Reshaping a minibinder against a Sphingopyxis dehydratase domain

The binder covers a patch of helices, loops and an exposed strand edge on a FAS1-like dehydratase domain-containing protein from an unclassified Sphingopyxis. It has 63 residues, forming one strand and three helices.

Target sequence: MNPGLFDRTTRGLSLPDVTLTVDARAVSFFAETLGMPPAPDGSAPPTFFTFVDAAADVARRRRGEPTILERIRCDQNYLLHGEESYDLMDSIRAGDRLTVRARIADFYDSSRGHLEFAVIEQSAVEEARGLLLRARRVYIHRMIA

Starting binder: MKIVINFRKRLTKKQQKEANEIYERHKKAAPTEEELQFLKYIVETAVYIKHSGIPQDFREVSR

Structure prediction before any mutation:
Amino acid sequence: MNPGLFDRTTRGLSLPDVTLTVDARAVSFFAETLGMPPAPDGSAPPTFFTFVDAAADVARRRRGEPTILERIRCDQNYLLHGEESYDLMDSIRAGDRLTVRARIADFYDSSRGHLEFAVIEQSAVEEARGLLLRARRVYIHRMIA
Amino acid sequence: MKIVINFRKRLTKKQQKEANEIYERHKKAAPTEEELQFLKYIVETAVYIKHSGIPQDFREVSR
Repeated sequence: MNPGLFDRTTRGLSLPDVTLTVDARAVSFFAETLGMPPAPDGSAPPTFFTFVDAAADVARRRRGEPTILERIRCDQNYLLHGEESYDLMDSIRAGDRLTVRARIADFYDSSRGHLEFAVIEQSAVEEARGLLLRARRVYIHRMIA
Repeated sequence: MKIVINFRKRLTKKQQKEANEIYERHKKAAPTEEELQFLKYIVETAVYIKHSGIPQDFREVSR
């Protein structure tokens, strides 16, 4: 049986928190790339956690910590696709002071062993407004070419 | 309220060209290789989301 590429010893690991301030230019850039005008109140599009998630991994690397992908040994050459879902309580806004929390929640296989799955659970908490969202991301390796 | 993004497919050739054009316009502002890689990832992801049909009005996706 092929044990897969993901590092399953990381199951249950809660990563150290990452704090960051949401740059207004990042919100505008992301909205522009989506083809949308920025909101007058500084609200980011509902999918903006994609930007925040990536920025958090940059911050982790700069602190000398492995990224989420490095911890689970995600291999781009085997990455078939992923899924991301959000449970949204409030919007991310320019200027927000966010705490990003991440946990490597689970790993599982397809019934035939052709796919392996890594489940990441995250949240974004804003200093003044509290919990803004929860996110669940599933990375998928195709183990047979 | 919940939204789902399915990154099931790579960008189409046309979408990749769109992403590359945006990347080329902005890469001068990214002075390090790390910043270039971040920019490329974000642009490709945003282009994918743009063409995914996901609602982008937060008032429609939140409670």

All structures and outcomes here come from computation, with no affinity measured. Each mutant is made from, and compared with, the current lead, which is the best design so far. Changes are always in the binder.

1. The first mutant combines R to Y at position 8 with F to W at position 38, and predicted binding is weaker. In the loop after the strand, Y8 only grazes the target's H81, against which R8 rested. On the second helix, W38 keeps target residues A54 and V58 and reaches D57, but loses F51 and A55. The larger ring may fit poorly, though either change could be responsible.

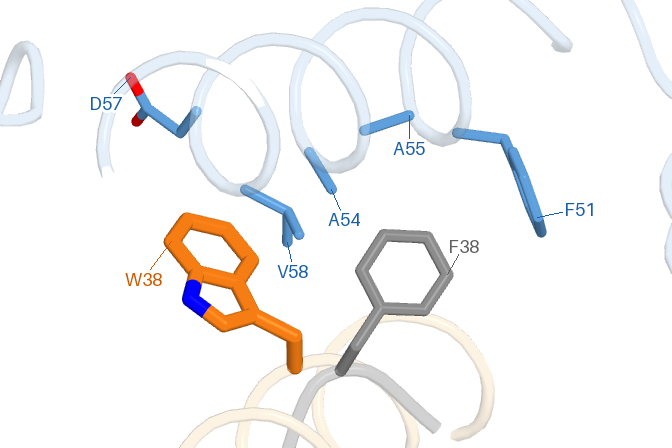
F to W at position 38 near target F51, A54, A55, D57 and V58, with the old side chain gray, the new one orange and target residues blue. Each close-up shows one of several predicted models, with close polar atoms joined by dashes; the text follows the consensus of the predictions, so the two can differ.

2. With F to W at position 58, the modelled interaction gets stronger. This third-helix residue still lies against the target's P46, L88, D90 and S91, and now hydrogen-bonds to the backbone of A44. Tryptophan has a ring NH that phenylalanine lacks, which probably explains the gain. This mutant becomes the current lead.

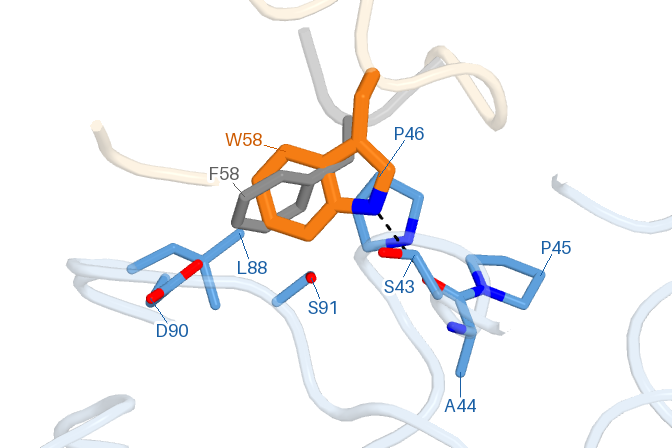
F to W at position 58, with target A44, P46, L88, D90 and S91.

3. Changing D to V at position 57 and W to M at position 58 makes predicted binding much weaker. Loop residue 57 hardly meets the target in either form. M58 gives up the hydrogen bond to target A44 and the contact with S91, and the binder's Q56 and V61 also lose packing. A flexible chain may be a poor substitute for the broad ring.

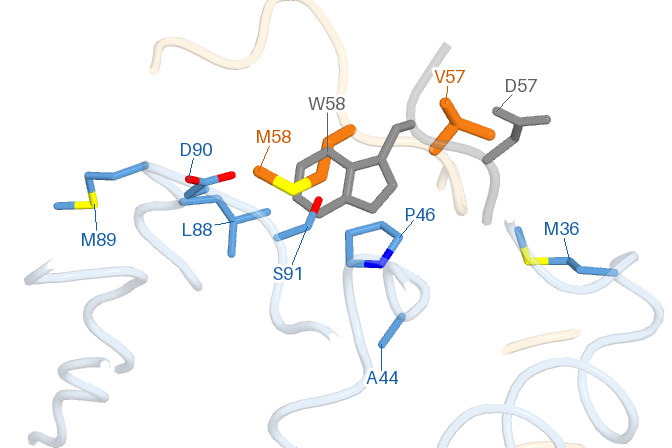
W to M at position 58 and D to V at position 57, with target M36, A44, P46 and L88.

4. A mutant with V to H at position 43 is predicted to bind far worse. The histidine, on the second helix, keeps valine's contact with target F29 and adds a hydrogen bond to T33. However, the binder's F38, T45 and Q56 each lose a contact. The bulkier residue may shift the helix, costing more than the new bond provides.

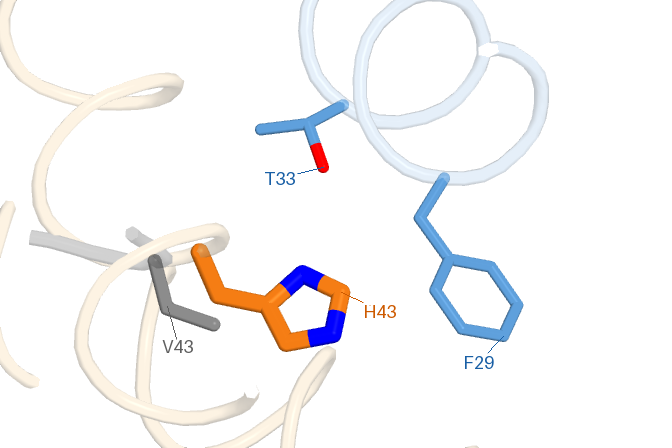
V to H at position 43, with target F29 and T33.

5. Next come V to F at position 43 and W to I at position 58, and the modelled interaction gets much weaker. The binder cannot be placed reliably, so its new contacts are unknown. Crowding at target F29 and loss of the ring beside P46 are both plausible causes.

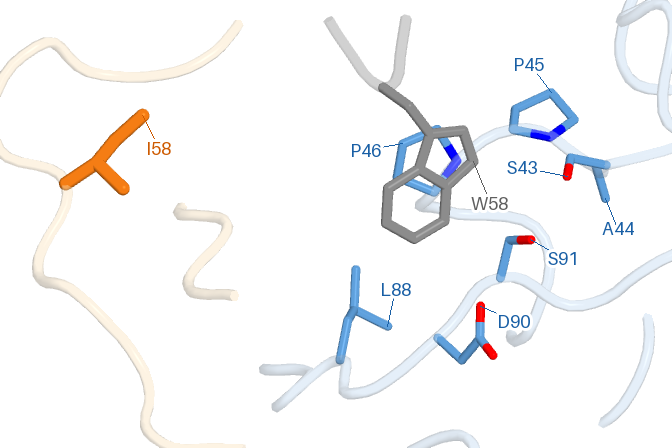
W to I at position 58, overlaid on the earlier design's pose, with target A44, P46 and L88.

6. Predicted binding is far weaker with E to Q at position 35 and K to Y at position 50, both on the second helix. Q35 loses a faint contact with target R62, while Y50 touches L34 just as lysine did. These small differences do not explain the drop.

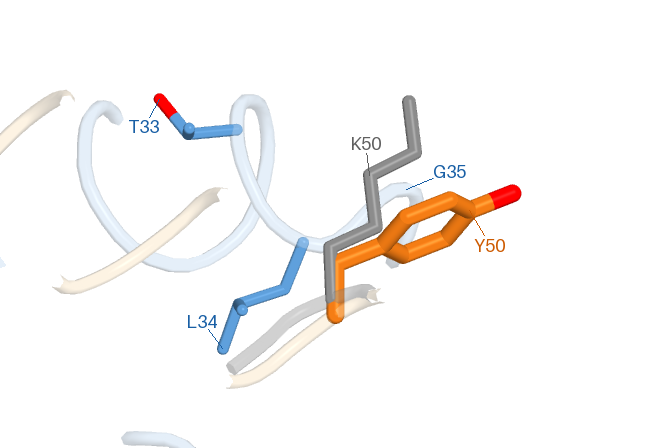
K to Y at position 50, with target T33, L34 and G35.

7. With only F to G at position 38, the design is predicted to bind much worse. Phenylalanine covered the target's F51, A54, A55 and V58, whereas glycine makes no lasting contact. The change probably leaves this hydrophobic patch bare, and glycine may also loosen the helix.

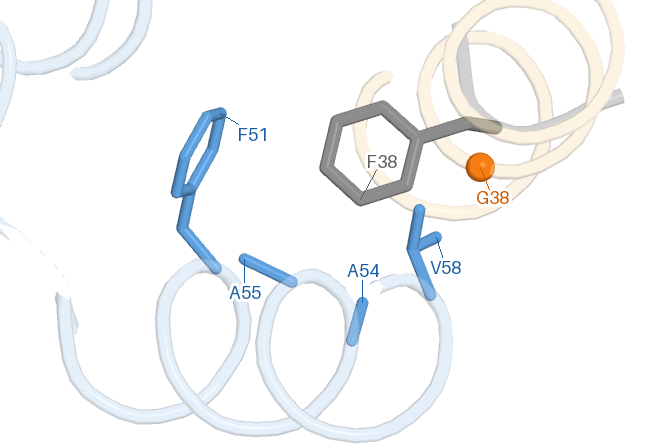
F to G at position 38, with target F51, A54, A55 and V58.

8. This mutant carries Q to L at position 56 and D to S at position 57, and predicted binding is stronger. L56 lies against target L34 and M36 as glutamine did, but without its hydrogen bond to T47. S57, like the aspartate, only brushes M36 and P46. Leucine plausibly suits its greasy neighbors better, although removing the adjacent charge could also help. Both changes enter the current lead.

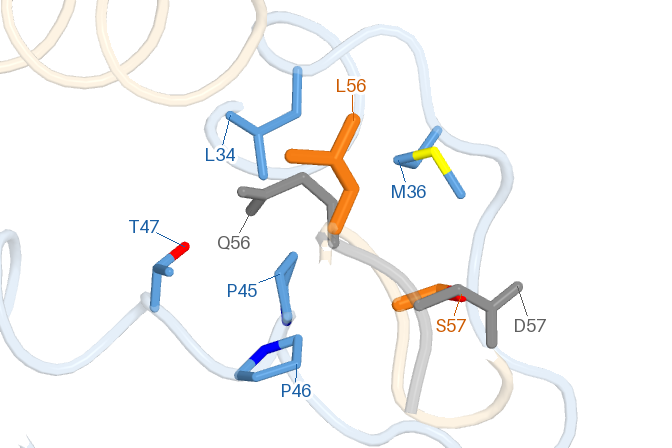
Q to L at position 56 and D to S at position 57, with target L34, M36, P46 and T47.

9. After K to P at position 2, the modelled interaction is essentially unchanged. Lysine's contact with target D87 gives way to light contact with S85 and Y86. The binder's M1 loses its backbone hydrogen bond to target L88, while its F7 gains contact with R137. The tip of the strand seems tolerant, but the current lead stays.

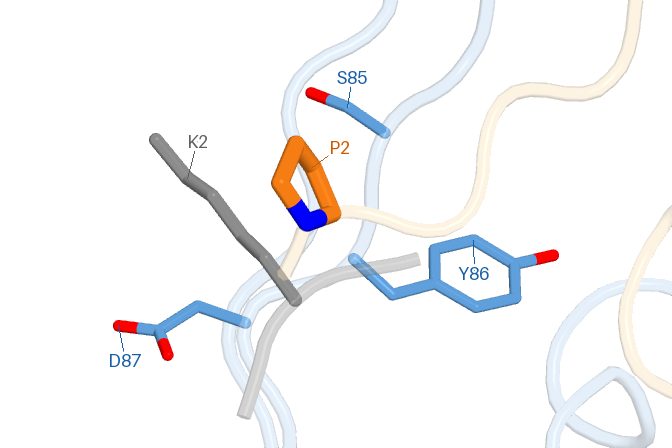
K to P at position 2, with target S85, Y86 and D87.

10. Pairing L to F at position 39 with R to L at position 59 gives much weaker predicted binding. On the second helix, F39 meets target F29 as leucine did, and residue 59, on the third, has no consistent contact before or after. The contacts leave this result unexplained.

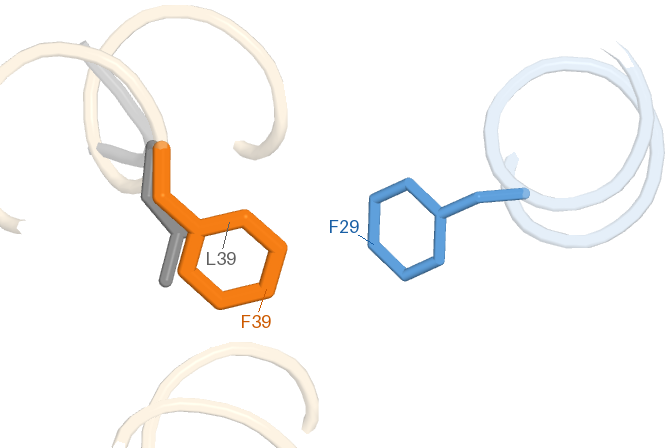
L to F at position 39, with target F29.

11. For L to D at position 56, the modelled interaction gets far weaker. Leucine rested on the target's L34 and M36, but with aspartate no dependable binding arrangement emerges. The likely reason is the cost of pressing a charged group against nonpolar side chains.

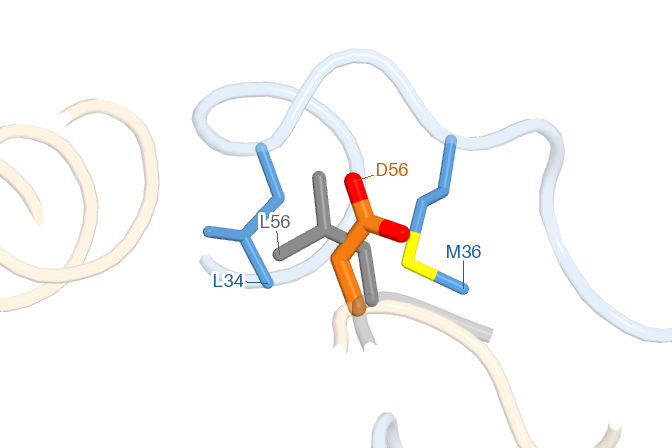
L to D at position 56, with target L34 and M36.

12. The mutant with I to L at position 3 and L to F at position 56 is predicted to bind worse. On the strand, L3 keeps target P46, T47 and L88 and the backbone bond to Y86, and now also nestles against Y86. F56 retains L34 and M36. The ring may be too bulky there, but the contacts show no clear cause.

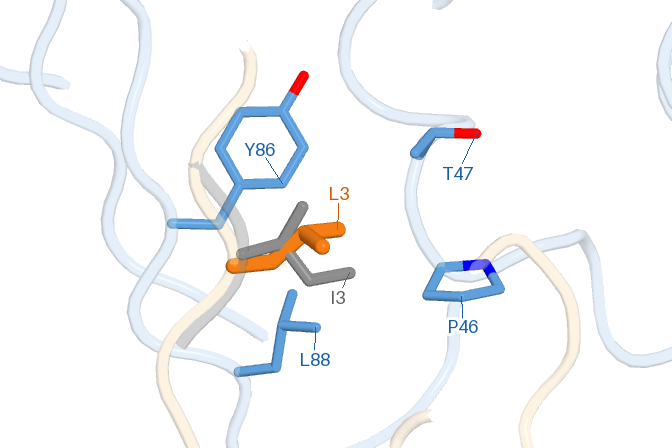
I to L at position 3, with target P46, T47, Y86 and L88.

13. Predicted binding is weaker after E to A at position 35 and W to K at position 58. A35 loses only a marginal touch on target R62. K58 holds none of tryptophan's contacts with A44, P46, L88, D90 and S91, which makes it the likelier cause.

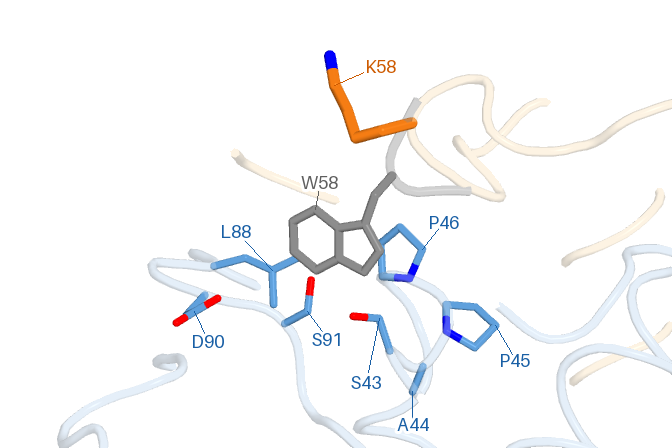
W to K at position 58, with target A44, P46, L88, D90 and S91.

14. With R to E at position 8 and F to M at position 38, the modelled interaction gets weaker. Residue 8 stays at the margin, near target H81. M38 keeps F51, A54 and A55 but not V58. Methionine may cover this patch less fully than phenylalanine, though the charge reversal could matter too.

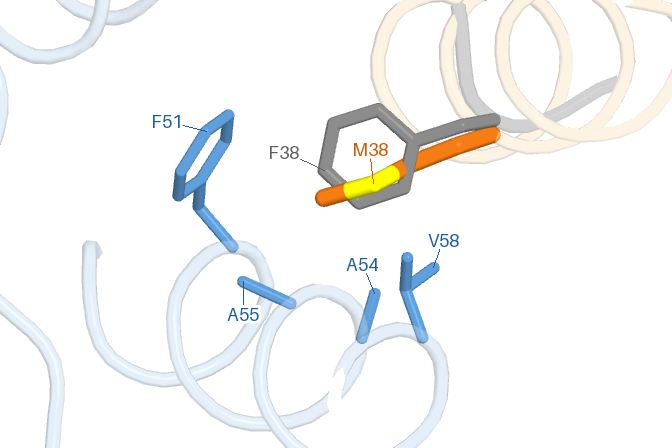
F to M at position 38, with target F51, A54, A55 and V58.

15. Combining I to L at position 3 with V to L at position 61 gives a design predicted to bind better. L3 again adds packing against target Y86, and L61, on the third helix, contacts P46 as valine did. The binder's K2 gains a salt bridge to target D87, and its V4 reaches S85. The strand may be seated more snugly, but neither change is tested alone. Both join the current lead.

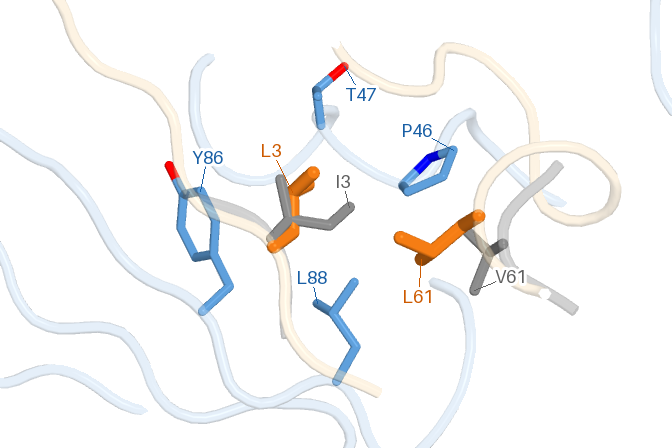
I to L at position 3 and V to L at position 61, with target P46, T47, Y86 and L88.

16. Changing L to I at position 3 and F to Y at position 38 makes predicted binding weaker. I3 loses its packing against target Y86, and the contacts with D87 and S85 just gained disappear. Y38 keeps phenylalanine's neighbors and adds a hydrogen bond to the backbone of target F51. A looser strand could be the cause, as could a hydroxyl on a nonpolar patch.

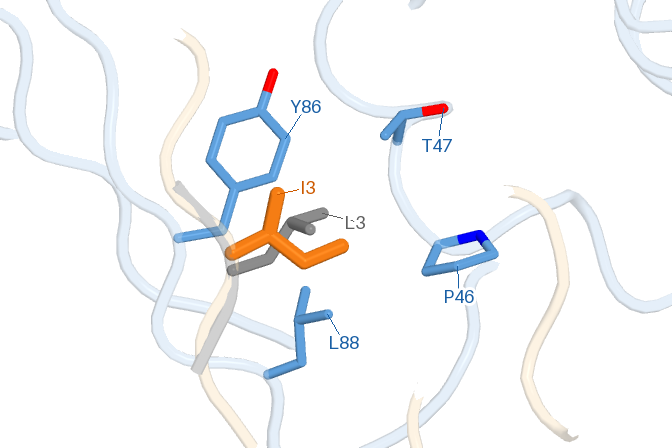
L to I at position 3, with target P46, T47, Y86 and L88.

17. With R to S at position 8 and E to D at position 35, predicted binding is about the same. S8 skims target H81 and G82 as arginine did, while D35 forms a salt bridge with R62. Such a bridge may be worth little at the rim, where water competes for the charges. Neither change is kept.

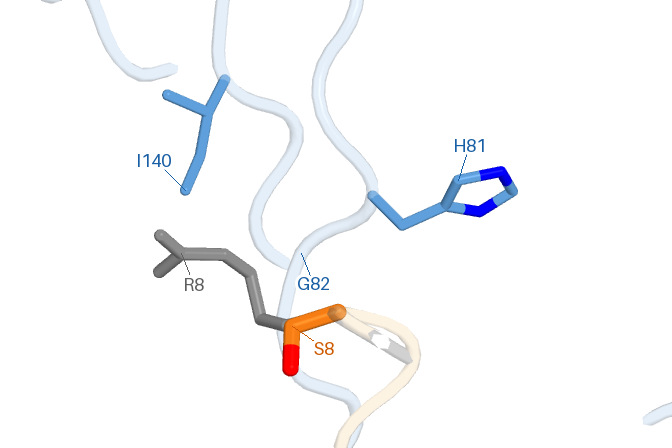
R to S at position 8, with target H81, G82 and I140.

The best design overall is mutant 15, carrying L3, L56, S57, W58 and L61. It has a confidently modelled interface and is predicted to bind far better than the start.

Final binder: MKLVINFRKRLTKKQQKEANEIYERHKKAAPTEEELQFLKYIVETAVYIKHSGIPLSWRELSR

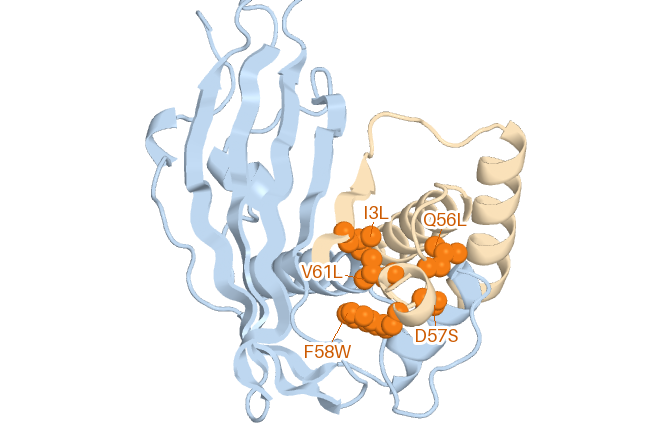
The final complex, with the target pale blue, the binder pale orange and side chains that differ from the start as orange spheres.

For this target, the predictions favor a paired strand flanked by well-fitted hydrophobic side chains. Binder residues 1, 3, 5 and 7 make backbone hydrogen bonds along the target's edge from G82 to L88, with leucine at position 3, alongside L61, in the best combination. On the second helix, the predictions favor phenylalanine at 38 over the target's F51 to V58 patch, and compact valine at 43 against F29. Position 56 does best with leucine near target M36, and position 58 with tryptophan, which covers P46 and L88 while bonding to the A44 backbone.

The predictions argue against glycine at 38, histidine at 43 and aspartate at 56. Mutants with larger rings at 38, aromatics at 39, 43, 50 or 56, or no ring at 58 also fare worse, though each of these comes with a second change. An added hydrogen bond or salt bridge does not reliably help, and appears most useful when the surrounding packing is preserved.